# Designing a minibinder for a Dyella SRPBCC protein

An arginine projects from a helix of the target, an SRPBCC domain-containing protein from Dyella, offering a charged tip for salt bridges and a long stem for packing. The starting design, an 88-residue minibinder, meets it with helix 2 and lays helix 3 across nearby aromatic residues and loops. All structures and effects on binding here are a prediction model's plausible guesses, not measurements.

Target sequence: MNLSLNDASDIPGHFSEEVVLERPVSVVWEHLVRPQSMREWLGGDDYAVEVDTTWALGSAIVVRGVHHLPFENRGVVLAFRPCKELSFTHLSSLSRLPDQSSSYTKLSFVLDADGDQTILKFKASGFPTTAIYRHLRFYWMGTIGAFKKYVESP

Starting binder: MIEKLKKLQKELESKDKKSEKEAVLFIAFDAVEILQKYRKEKNVDFDLRELQKLMFYIFYLAHTNKFKEFKKAVKKLIKKIIKEIKKN

Predicted starting complex, target first:
């Protein structure tokens, strides 16, 4: 039975998280986009996260993993500007939404160099349901923290 | 905030029907959002990875027929959040 979760008109347009990373922007960028690094900060120890992307504009980005069941998050690369901006769309198999444009959200990572530190601004937008909005807001709150810990590790 | 979480525990206990799955899921979201507010107000940066895993599992269970397991997972989530807040 599918959940009837919300009227689209009541969903916030976006949410943002901002964090200061105590590493130079080039180091932050490398870990943000390198699939080997993404496996670690997206999945951690417990799950075989696989990241499949070339980062070519308009090409697919696919993140697969196993958490009780196989899941797949897929999207399209919208921006890849070294040390400045990464953006792609996102639809998770866990959402149970049809594979159509209205089901996708947009994820955006903007980096600003601040001396030997980096300011990372994460933004997510375009939520198809309130449940997806609330799930992604909690998920990325923790995941941005995990990324900070990963990047700042010796 | 503990009082709000205890109200959610009471509300959760009253849910016993498959038709109430959306209400149970939203109780879980309410609980994590209380934690989010607590973290920001206290400027506390603690590891959320285990809560993320549990919330991921809860979201999966919301789309199954396993109501008892779903409710139990949400109950565990609230208990973990209360424990984290009490540490500070």
């Amino acid at each position: 039975m599918n959940l009837s979760l919300n009227d689209a008109s009541d969903i916030p347009g976006h949410f943002s998280e901002e964090v200061v990373l105590e590493r130079p922007v080039s180091v932050v960028w490398e870990h943000l986009v390198r699939p080997q690094s993404m496996r670690e900060w997206l999945g951690g120890d417990d799950y075989a996260v696989e990241v499949d992307t070339t980062w070519a504009l308009g090409s697919a980005i696919v993140v697969r993993g196993v958490h009780h069941l196989p899941f797949e998050n897929r999207g399209v690369v919208l921006a890849f500007r070294p040390c400045k901006e990464l953006s792609f769309t996102h639809l998770s198999s866990l959402s149970r939404l049809p594979d159509q444009s209205s089901s996708y959200t947009k994820l955006s990572f903007v980096l600003d160099a601040d001396g030997d530190q980096t300011i990372l601004k994460f933004k997510a937008s375009g939520f198809p349901t309130t449940a997806i909005y609330r799930h992604l807001r909690f998920y990325w709150m923790g995941t941005i923290g995990a990324f900070k810990k990963y990047v700042e590790s010796p | 905030m503990i009082e709000k979480l205890k109200k959610l525990q009471k509300e959760l206990e009253s849910k016993d029907k498959k038709s109430e799955k959306e209400a149970v899921l939203f109780i879980a979201f309410d609980a994590v959002e209380i934690l989010q507010k607590y973290r920001k107000e206290k400027n506390v940066d603690f590891d959320l990875r285990e809560l993320q895993k549990l919330m991921f599992y809860i979201f999966y269970l919301a789309h199954t027929n396993k109501f008892k397991e779903f409710k139990k997972a949400v109950k565990k989530l609230i208990k973990k959040i209360i424990k984290e807040i009490k540490k500070n």

Every mutation is in the binder. Each trial builds on the running best, initially the starting design, and is compared with it.

## Trial 1

Binder Phe29 rests against target Ala131, Arg134 and His135, while Lys53 touches target Tyr47 and forms a salt bridge with Asp46. What follows from mutating phenylalanine 29 to methionine and lysine 53 to leucine?

Result: Predicted binding is greatly reduced. Met29 loses target His135, and Leu53 meets target Tyr47 and His67 without the salt bridge. Losing either the ring's fit or the charge pair could be responsible.

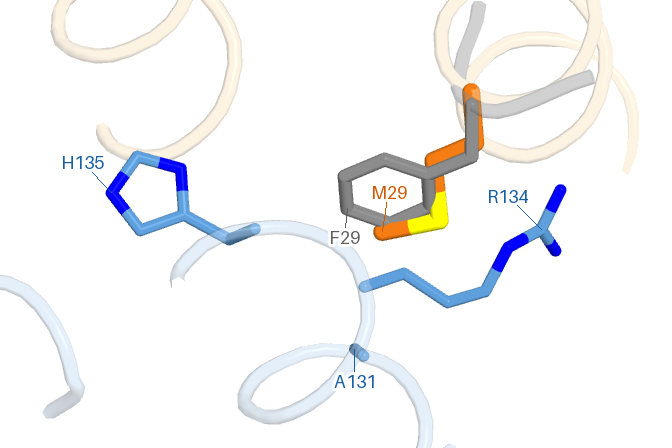
Phenylalanine 29 (gray) to methionine (orange), with target Ala131, Arg134 and His135 in blue. These views use one predicted model apiece and draw its polar contacts as dashes; the text goes by what most predictions agree on, which may be fewer bonds.

## Trial 2

Binder Gln52 hydrogen-bonds to target Thr143 and the Tyr139 backbone, and Phe56 contacts target His67, Phe71 and Leu94. How do glutamine 52 to tyrosine and phenylalanine 56 to tyrosine fare?

Result: The design is much less likely to bind, by the model. Tyr52 bonds to the target backbone at Gly142 and Thr143, while Tyr56 trades target Phe71 for His135 and Tyr139. These contacts do not explain the drop.

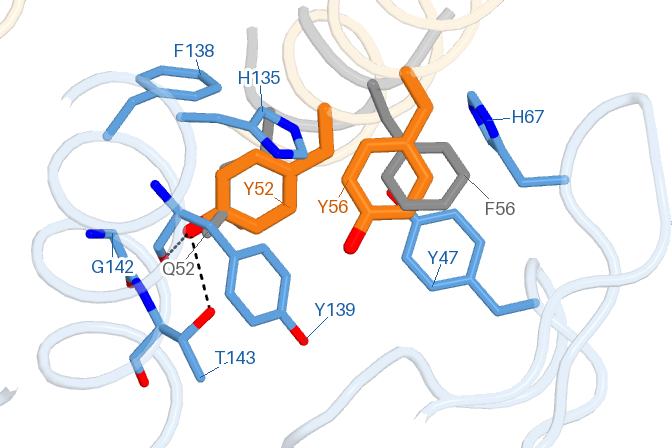
Glutamine 52 and phenylalanine 56 to tyrosine, near target His67, Tyr139 and Thr143.

## Trial 3

Binder Lys21 has no stable partner, Phe29 lies on the target's Arg134 helix, and Tyr60 touches target Leu69. What about lysine 21 to phenylalanine, phenylalanine 29 to asparagine and tyrosine 60 to methionine?

Result: The set is predicted to be very harmful, and the model cannot place the binder reliably. Lost nonpolar packing at position 29 is one possible cause.

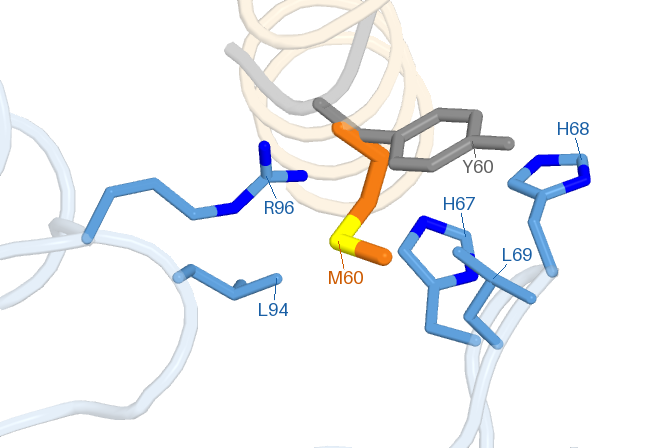
Tyrosine 60 to methionine, overlaid on the earlier design's pose near target His68 and Leu69.

## Trial 4

Binder Glu33 forms a salt bridge with target Arg134, and Tyr60 leans on target Leu69. What comes of glutamate 33 to glutamine and tyrosine 60 to phenylalanine?

Result: The pair is expected to hurt. Phe60 keeps its partner, but Gln33 offers target Arg134 only a hydrogen bond, suggesting that the missing charge matters.

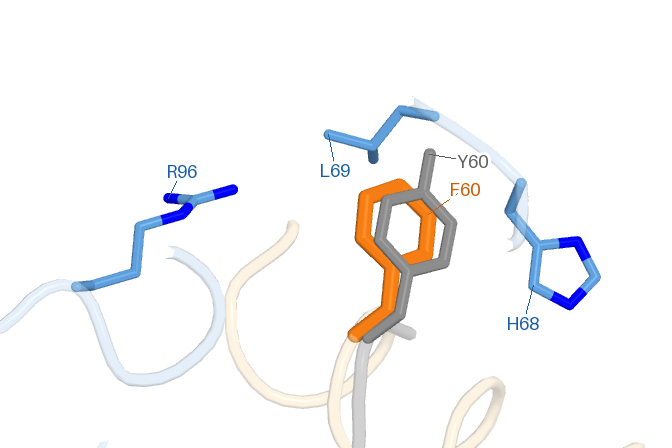
Tyrosine 60 to phenylalanine, beside target His68, Leu69 and Arg96.

## Trial 5

Binder Leu51 only grazes target Phe138. What if leucine 51 to alanine accompanies tyrosine 60 to phenylalanine, at the contact with target Leu69?

Result: Predicted binding is essentially unchanged, as are both positions' contacts. The binder's Tyr60 hydroxyl seems dispensable, which points to Gln33 as the problem in trial 4.

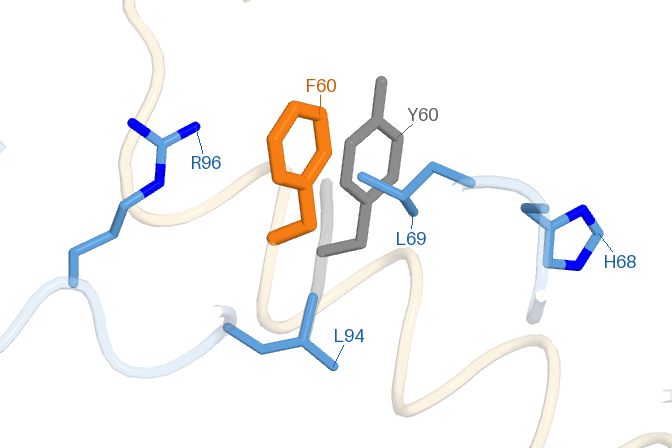
Tyrosine 60 to phenylalanine, with target Leu69 and Leu94.

## Trial 6

Binder Phe29 and Glu33 both engage target Arg134, while Leu51 skims target Phe138. What is the effect of phenylalanine 29 to tyrosine, glutamate 33 to asparagine and leucine 51 to isoleucine?

Result: Predicted binding falls sharply. Tyr29 hydrogen-bonds to target His135 and Ile51 settles on target Phe138, but Asn33 hardly reaches the arginine. The lost salt bridge may outweigh the gains.

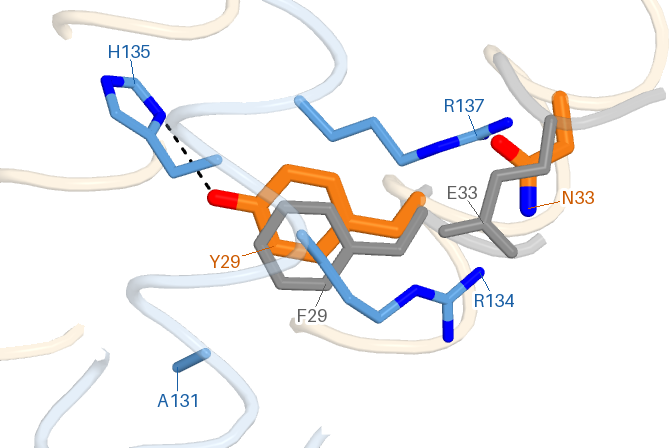
Phenylalanine 29 to tyrosine and glutamate 33 to asparagine, facing target Arg134 and His135.

## Trial 7

Binder Phe29 covers target Ala131, Arg134 and His135, and Lys40 brushes target Glu17. How does the design respond to phenylalanine 29 to aspartate and lysine 40 to tyrosine?

Result: By the model, it is far less likely to bind, and no dependable pose emerges. Even beside an arginine, a small charged group probably cannot replace the ring's packing.

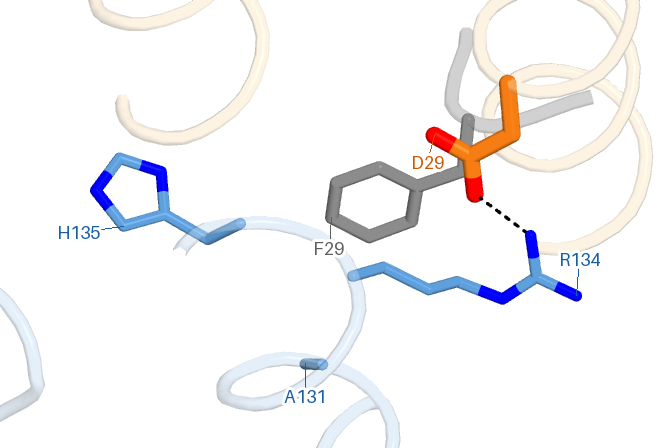
Phenylalanine 29 to aspartate, near target Ala131, Arg134 and His135.

## Trial 8

Binder Glu33 pairs with target Arg134, and His63 lies against target Arg96. What do glutamate 33 to aspartate and histidine 63 to aspartate do?

Result: They are predicted to be harmful. Yet Asp33 forms salt bridges with target Arg134 and Arg137, as Asp63 does with target Arg96. Binder Phe56 loses target Phe71, but the contacts give no clear explanation.

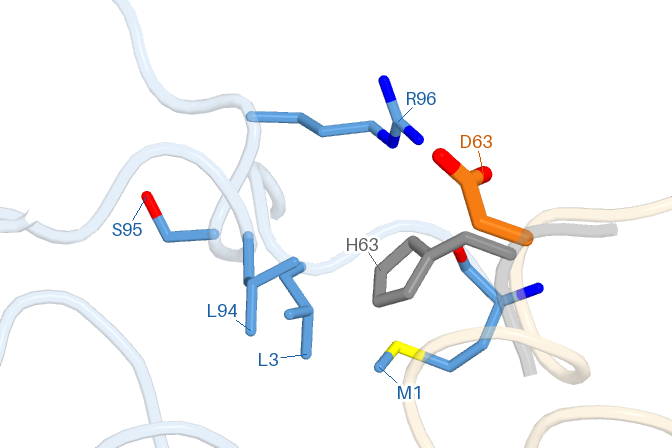
Histidine 63 to aspartate, beside target Ser95 and Arg96.

## Trial 9

Binder Leu25 grazes target Leu3, Glu33 pairs with target Arg134, and Phe59 nestles among target Leu94, Ile132 and His135. What happens with leucine 25 to glutamine, glutamate 33 to arginine and phenylalanine 59 to leucine?

Result: The combination is expected to hurt badly, leaving the binder's placement uncertain. Arg33 may repel the target arginine, and Leu59 may underfill the ring's space.

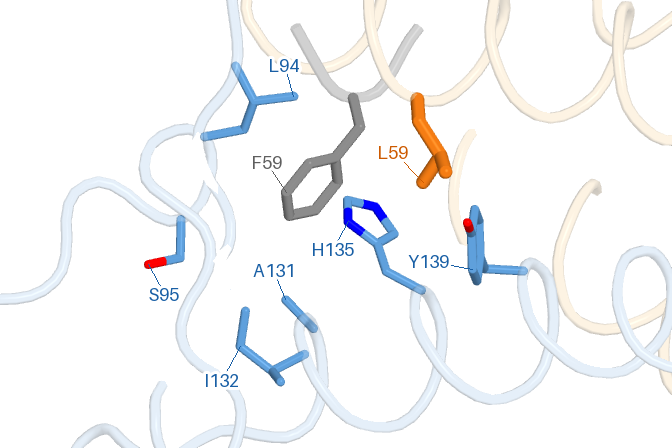
Phenylalanine 59 to leucine, among target Leu94, Ile132 and His135.

## Trial 10

Binder Phe29 touches target Ala131, Arg134 and His135, and Tyr57 touches target His68. Where do phenylalanine 29 to histidine and tyrosine 57 to glutamine lead?

Result: Predicted binding is reduced. Gln57 retains target His68, but His29 loses target His135. A smaller, more polar ring may suit this patch less well, though neither mutation is tested alone.

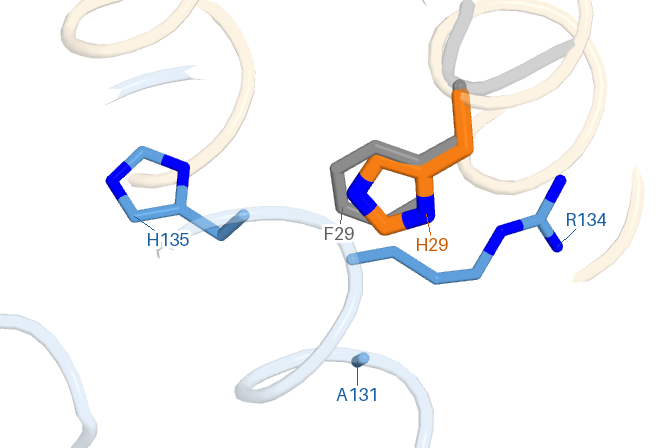
Phenylalanine 29 to histidine, with target Ala131, Arg134 and His135.

## Trial 11

Binder Gln52 bonds to target Tyr139 and Thr143, Phe56 meets target His67, Phe71 and Leu94, and His63 meets target Arg96. What of glutamine 52 to histidine, phenylalanine 56 to histidine and histidine 63 to tryptophan?

Result: The model finds binding less likely. Both new histidines hydrogen-bond with target Tyr47, and Trp63 spreads over target Leu3, Ser95 and Arg96. These gains may not repay the loss of the glutamine's hydrogen bonds.

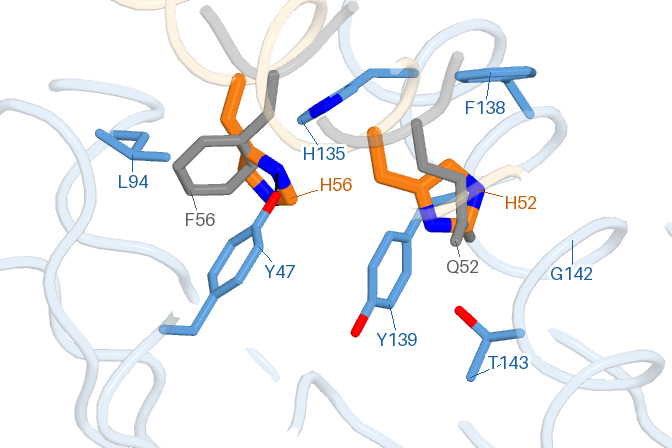
Glutamine 52 and phenylalanine 56 to histidine, near target Tyr47, Tyr139 and Thr143.

## Trial 12

Binder Glu33 pairs with target Arg134, while Phe59 contacts target Leu94, Ile132 and His135. How do glutamate 33 to isoleucine and phenylalanine 59 to leucine turn out?

Result: Predicted binding is greatly reduced, with no trustworthy arrangement of the complex. As in trial 9, the acid and the ring disappear together, so their contributions cannot be separated.

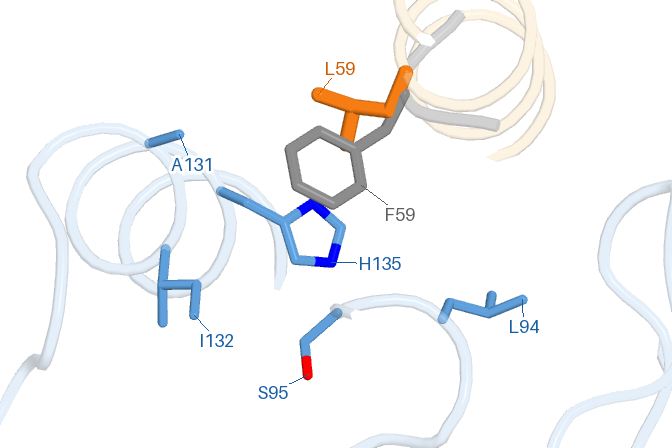
Phenylalanine 59 to leucine, beside target Leu94, Ile132 and His135.

## Trial 13

Binder Phe56 sits against target His67, Phe71 and Leu94, whereas Ala62 makes no lasting contact. What follows phenylalanine 56 to isoleucine and alanine 62 to tyrosine?

Result: The pair is predicted to be helpful, and both mutations enter the running best. Ile56 touches target His67 and Tyr139, where a compact, branched, nonpolar side chain may fit better. Tyr62 finds no steady target partner, but could contribute indirectly.

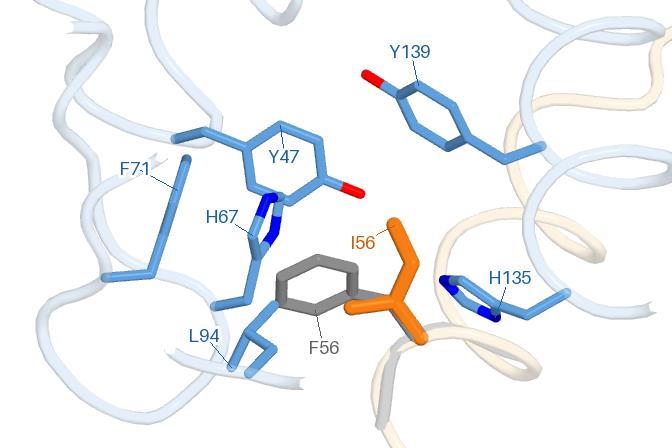
Phenylalanine 56 to isoleucine, among target His67, Phe71, Leu94 and Tyr139.

## Trial 14

Binder Phe29 lies along the target's Arg134 helix, and Gln36 touches target Met141. What comes of phenylalanine 29 to tyrosine and glutamine 36 to methionine?

Result: The mutations are predicted to be harmless but bring no clear gain, and are not kept. Tyr29 loses target Ala131 and hydrogen-bonds with Arg134 and His135, while Met36 spans target Phe138 and Met141. Tyrosine appears tolerable here, unless the methionine masks a cost.

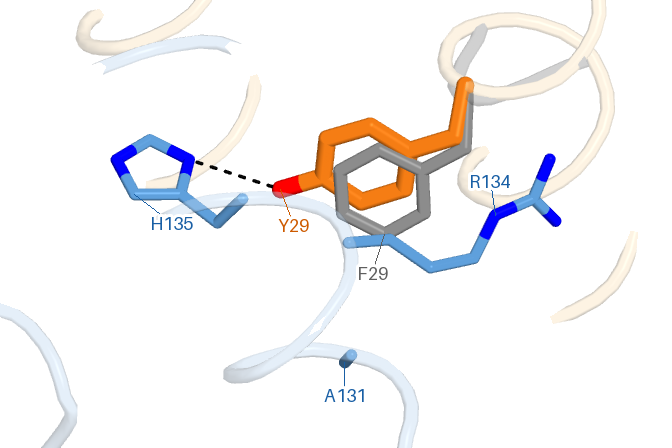
Phenylalanine 29 to tyrosine, facing target Ala131, Arg134 and His135.

## Trial 15

Binder Phe26 rests on target Thr130 and Ala131, and Leu51 just reaches target Phe138. What about phenylalanine 26 to isoleucine and leucine 51 to isoleucine?

Result: Predicted binding is about the same, so the running best stands. Ile26 switches to target Leu5, and Ile51 sits more fully against target Phe138. Both positions seem accommodating.

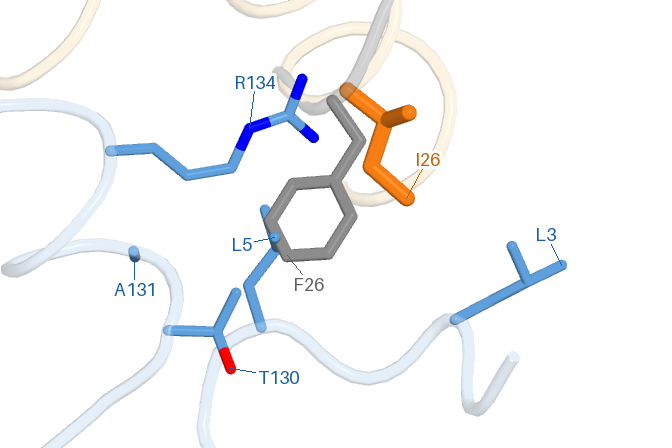
Phenylalanine 26 to isoleucine, near target Leu5, Thr130 and Ala131.

## Trial 16

Binder Phe29 contacts target Ala131, Arg134 and His135, and Arg39 skims target Met141. How do phenylalanine 29 to tryptophan and arginine 39 to glutamate fare?

Result: They are expected to hurt severely. Trp29 keeps the same partners, while binder Glu39 and Gln36 lose touch with target Met141. Extra bulk or reversed charge could be responsible, and the contacts do not settle which.

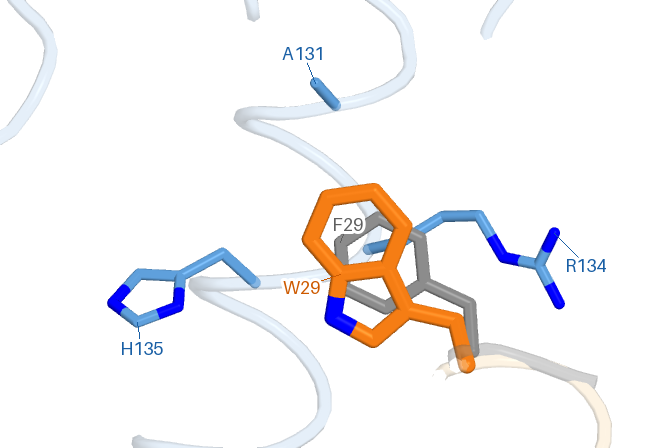
Phenylalanine 29 to tryptophan, with target Ala131, Arg134 and His135.

## Trial 17

Binder Phe26 touches target Thr130 and Ala131, Gln36 touches target Met141, and Phe59 touches target Leu94, Ile132 and His135. What happens with phenylalanine 26 to methionine, glutamine 36 to leucine and phenylalanine 59 to methionine?

Result: The design is less likely to bind, by the model. Met26 moves to target Leu5, Leu36 moves to target Phe138, and Met59 keeps only target His135. Binder Glu33 also exchanges target Arg134 for Arg137. Thinner packing at position 59 is a plausible contributor.

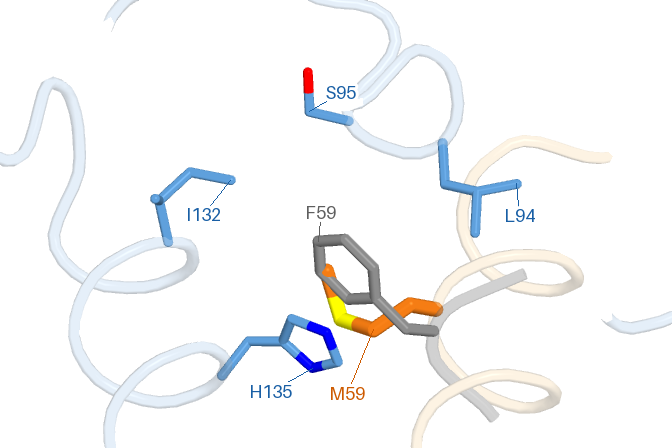
Phenylalanine 59 to methionine, among target Leu94, Ile132 and His135.

## Trial 18

Binder Phe26 lies on target Thr130 and Ala131, Val32 on target Phe138, and Gln36 on target Met141. What is the effect of phenylalanine 26 to asparagine, valine 32 to threonine and glutamine 36 to methionine?

Result: Predicted binding is improved, and all three mutations are kept. Asn26 hydrogen-bonds to target Arg134, Thr32 retains target Phe138, and Met36 stretches across target Arg137, Phe138 and Met141. Binder Leu35 and Leu51 also close in on target Phe138. The added polar bond and broader packing may work together, since Met36 brings no net gain alongside Tyr29 in trial 14.

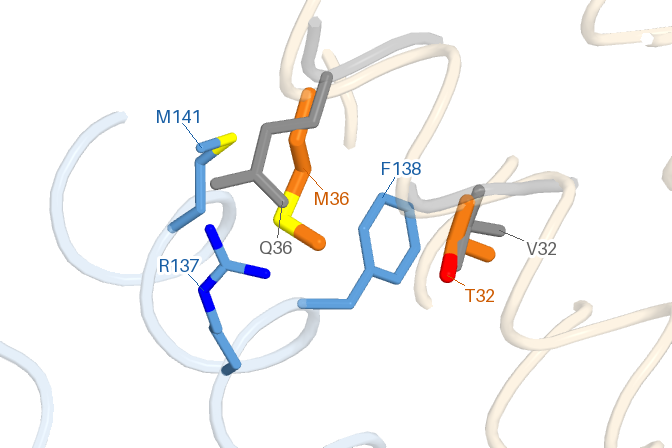
Glutamine 36 to methionine and valine 32 to threonine, beside target Arg137, Phe138 and Met141.

## What does this target want from a binder?

The overall best design combines the mutations of trials 13 and 18. By the model, it is more likely to bind than the start, and its interface is confidently predicted.

Final binder: MIEKLKKLQKELESKDKKSEKEAVLNIAFDATEILMKYRKEKNVDFDLRELQKLMIYIFYLYHTNKFKEFKKAVKKLIKKIIKEIKKN

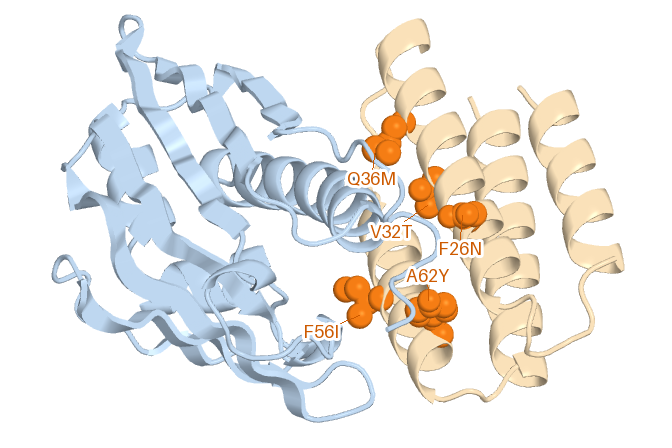
The final complex, with the target pale blue, the binder pale orange and side chains that differ from the start as orange spheres.

On binder helix 2, the predictions favor surrounding target Arg134 with acids at positions 30 and 33 and phenylalanine at 29. The best design adds a hydrogen-bonding asparagine at 26 and a flexible, nonpolar methionine at 36, which joins binder Thr32, Leu35, Leu51 and Met55 around target Phe138.

On binder helix 3, they favor glutamine at 52 for hydrogen bonds, lysine at 53 opposite target Asp46, compact isoleucine at 56 (tested only with tyrosine at 62), and phenylalanine at 59 against target Ile132 and His135. Position 51 and the hydroxyl at 60 appear less demanding.

The predictions disfavor designs that remove or reverse the charge at 33, put small polar residues at 29, place rings at 52 or give up the ring at 59. These are inferences from combined mutations. Extra salt bridges or hydrogen bonds do not by themselves ensure better predicted binding.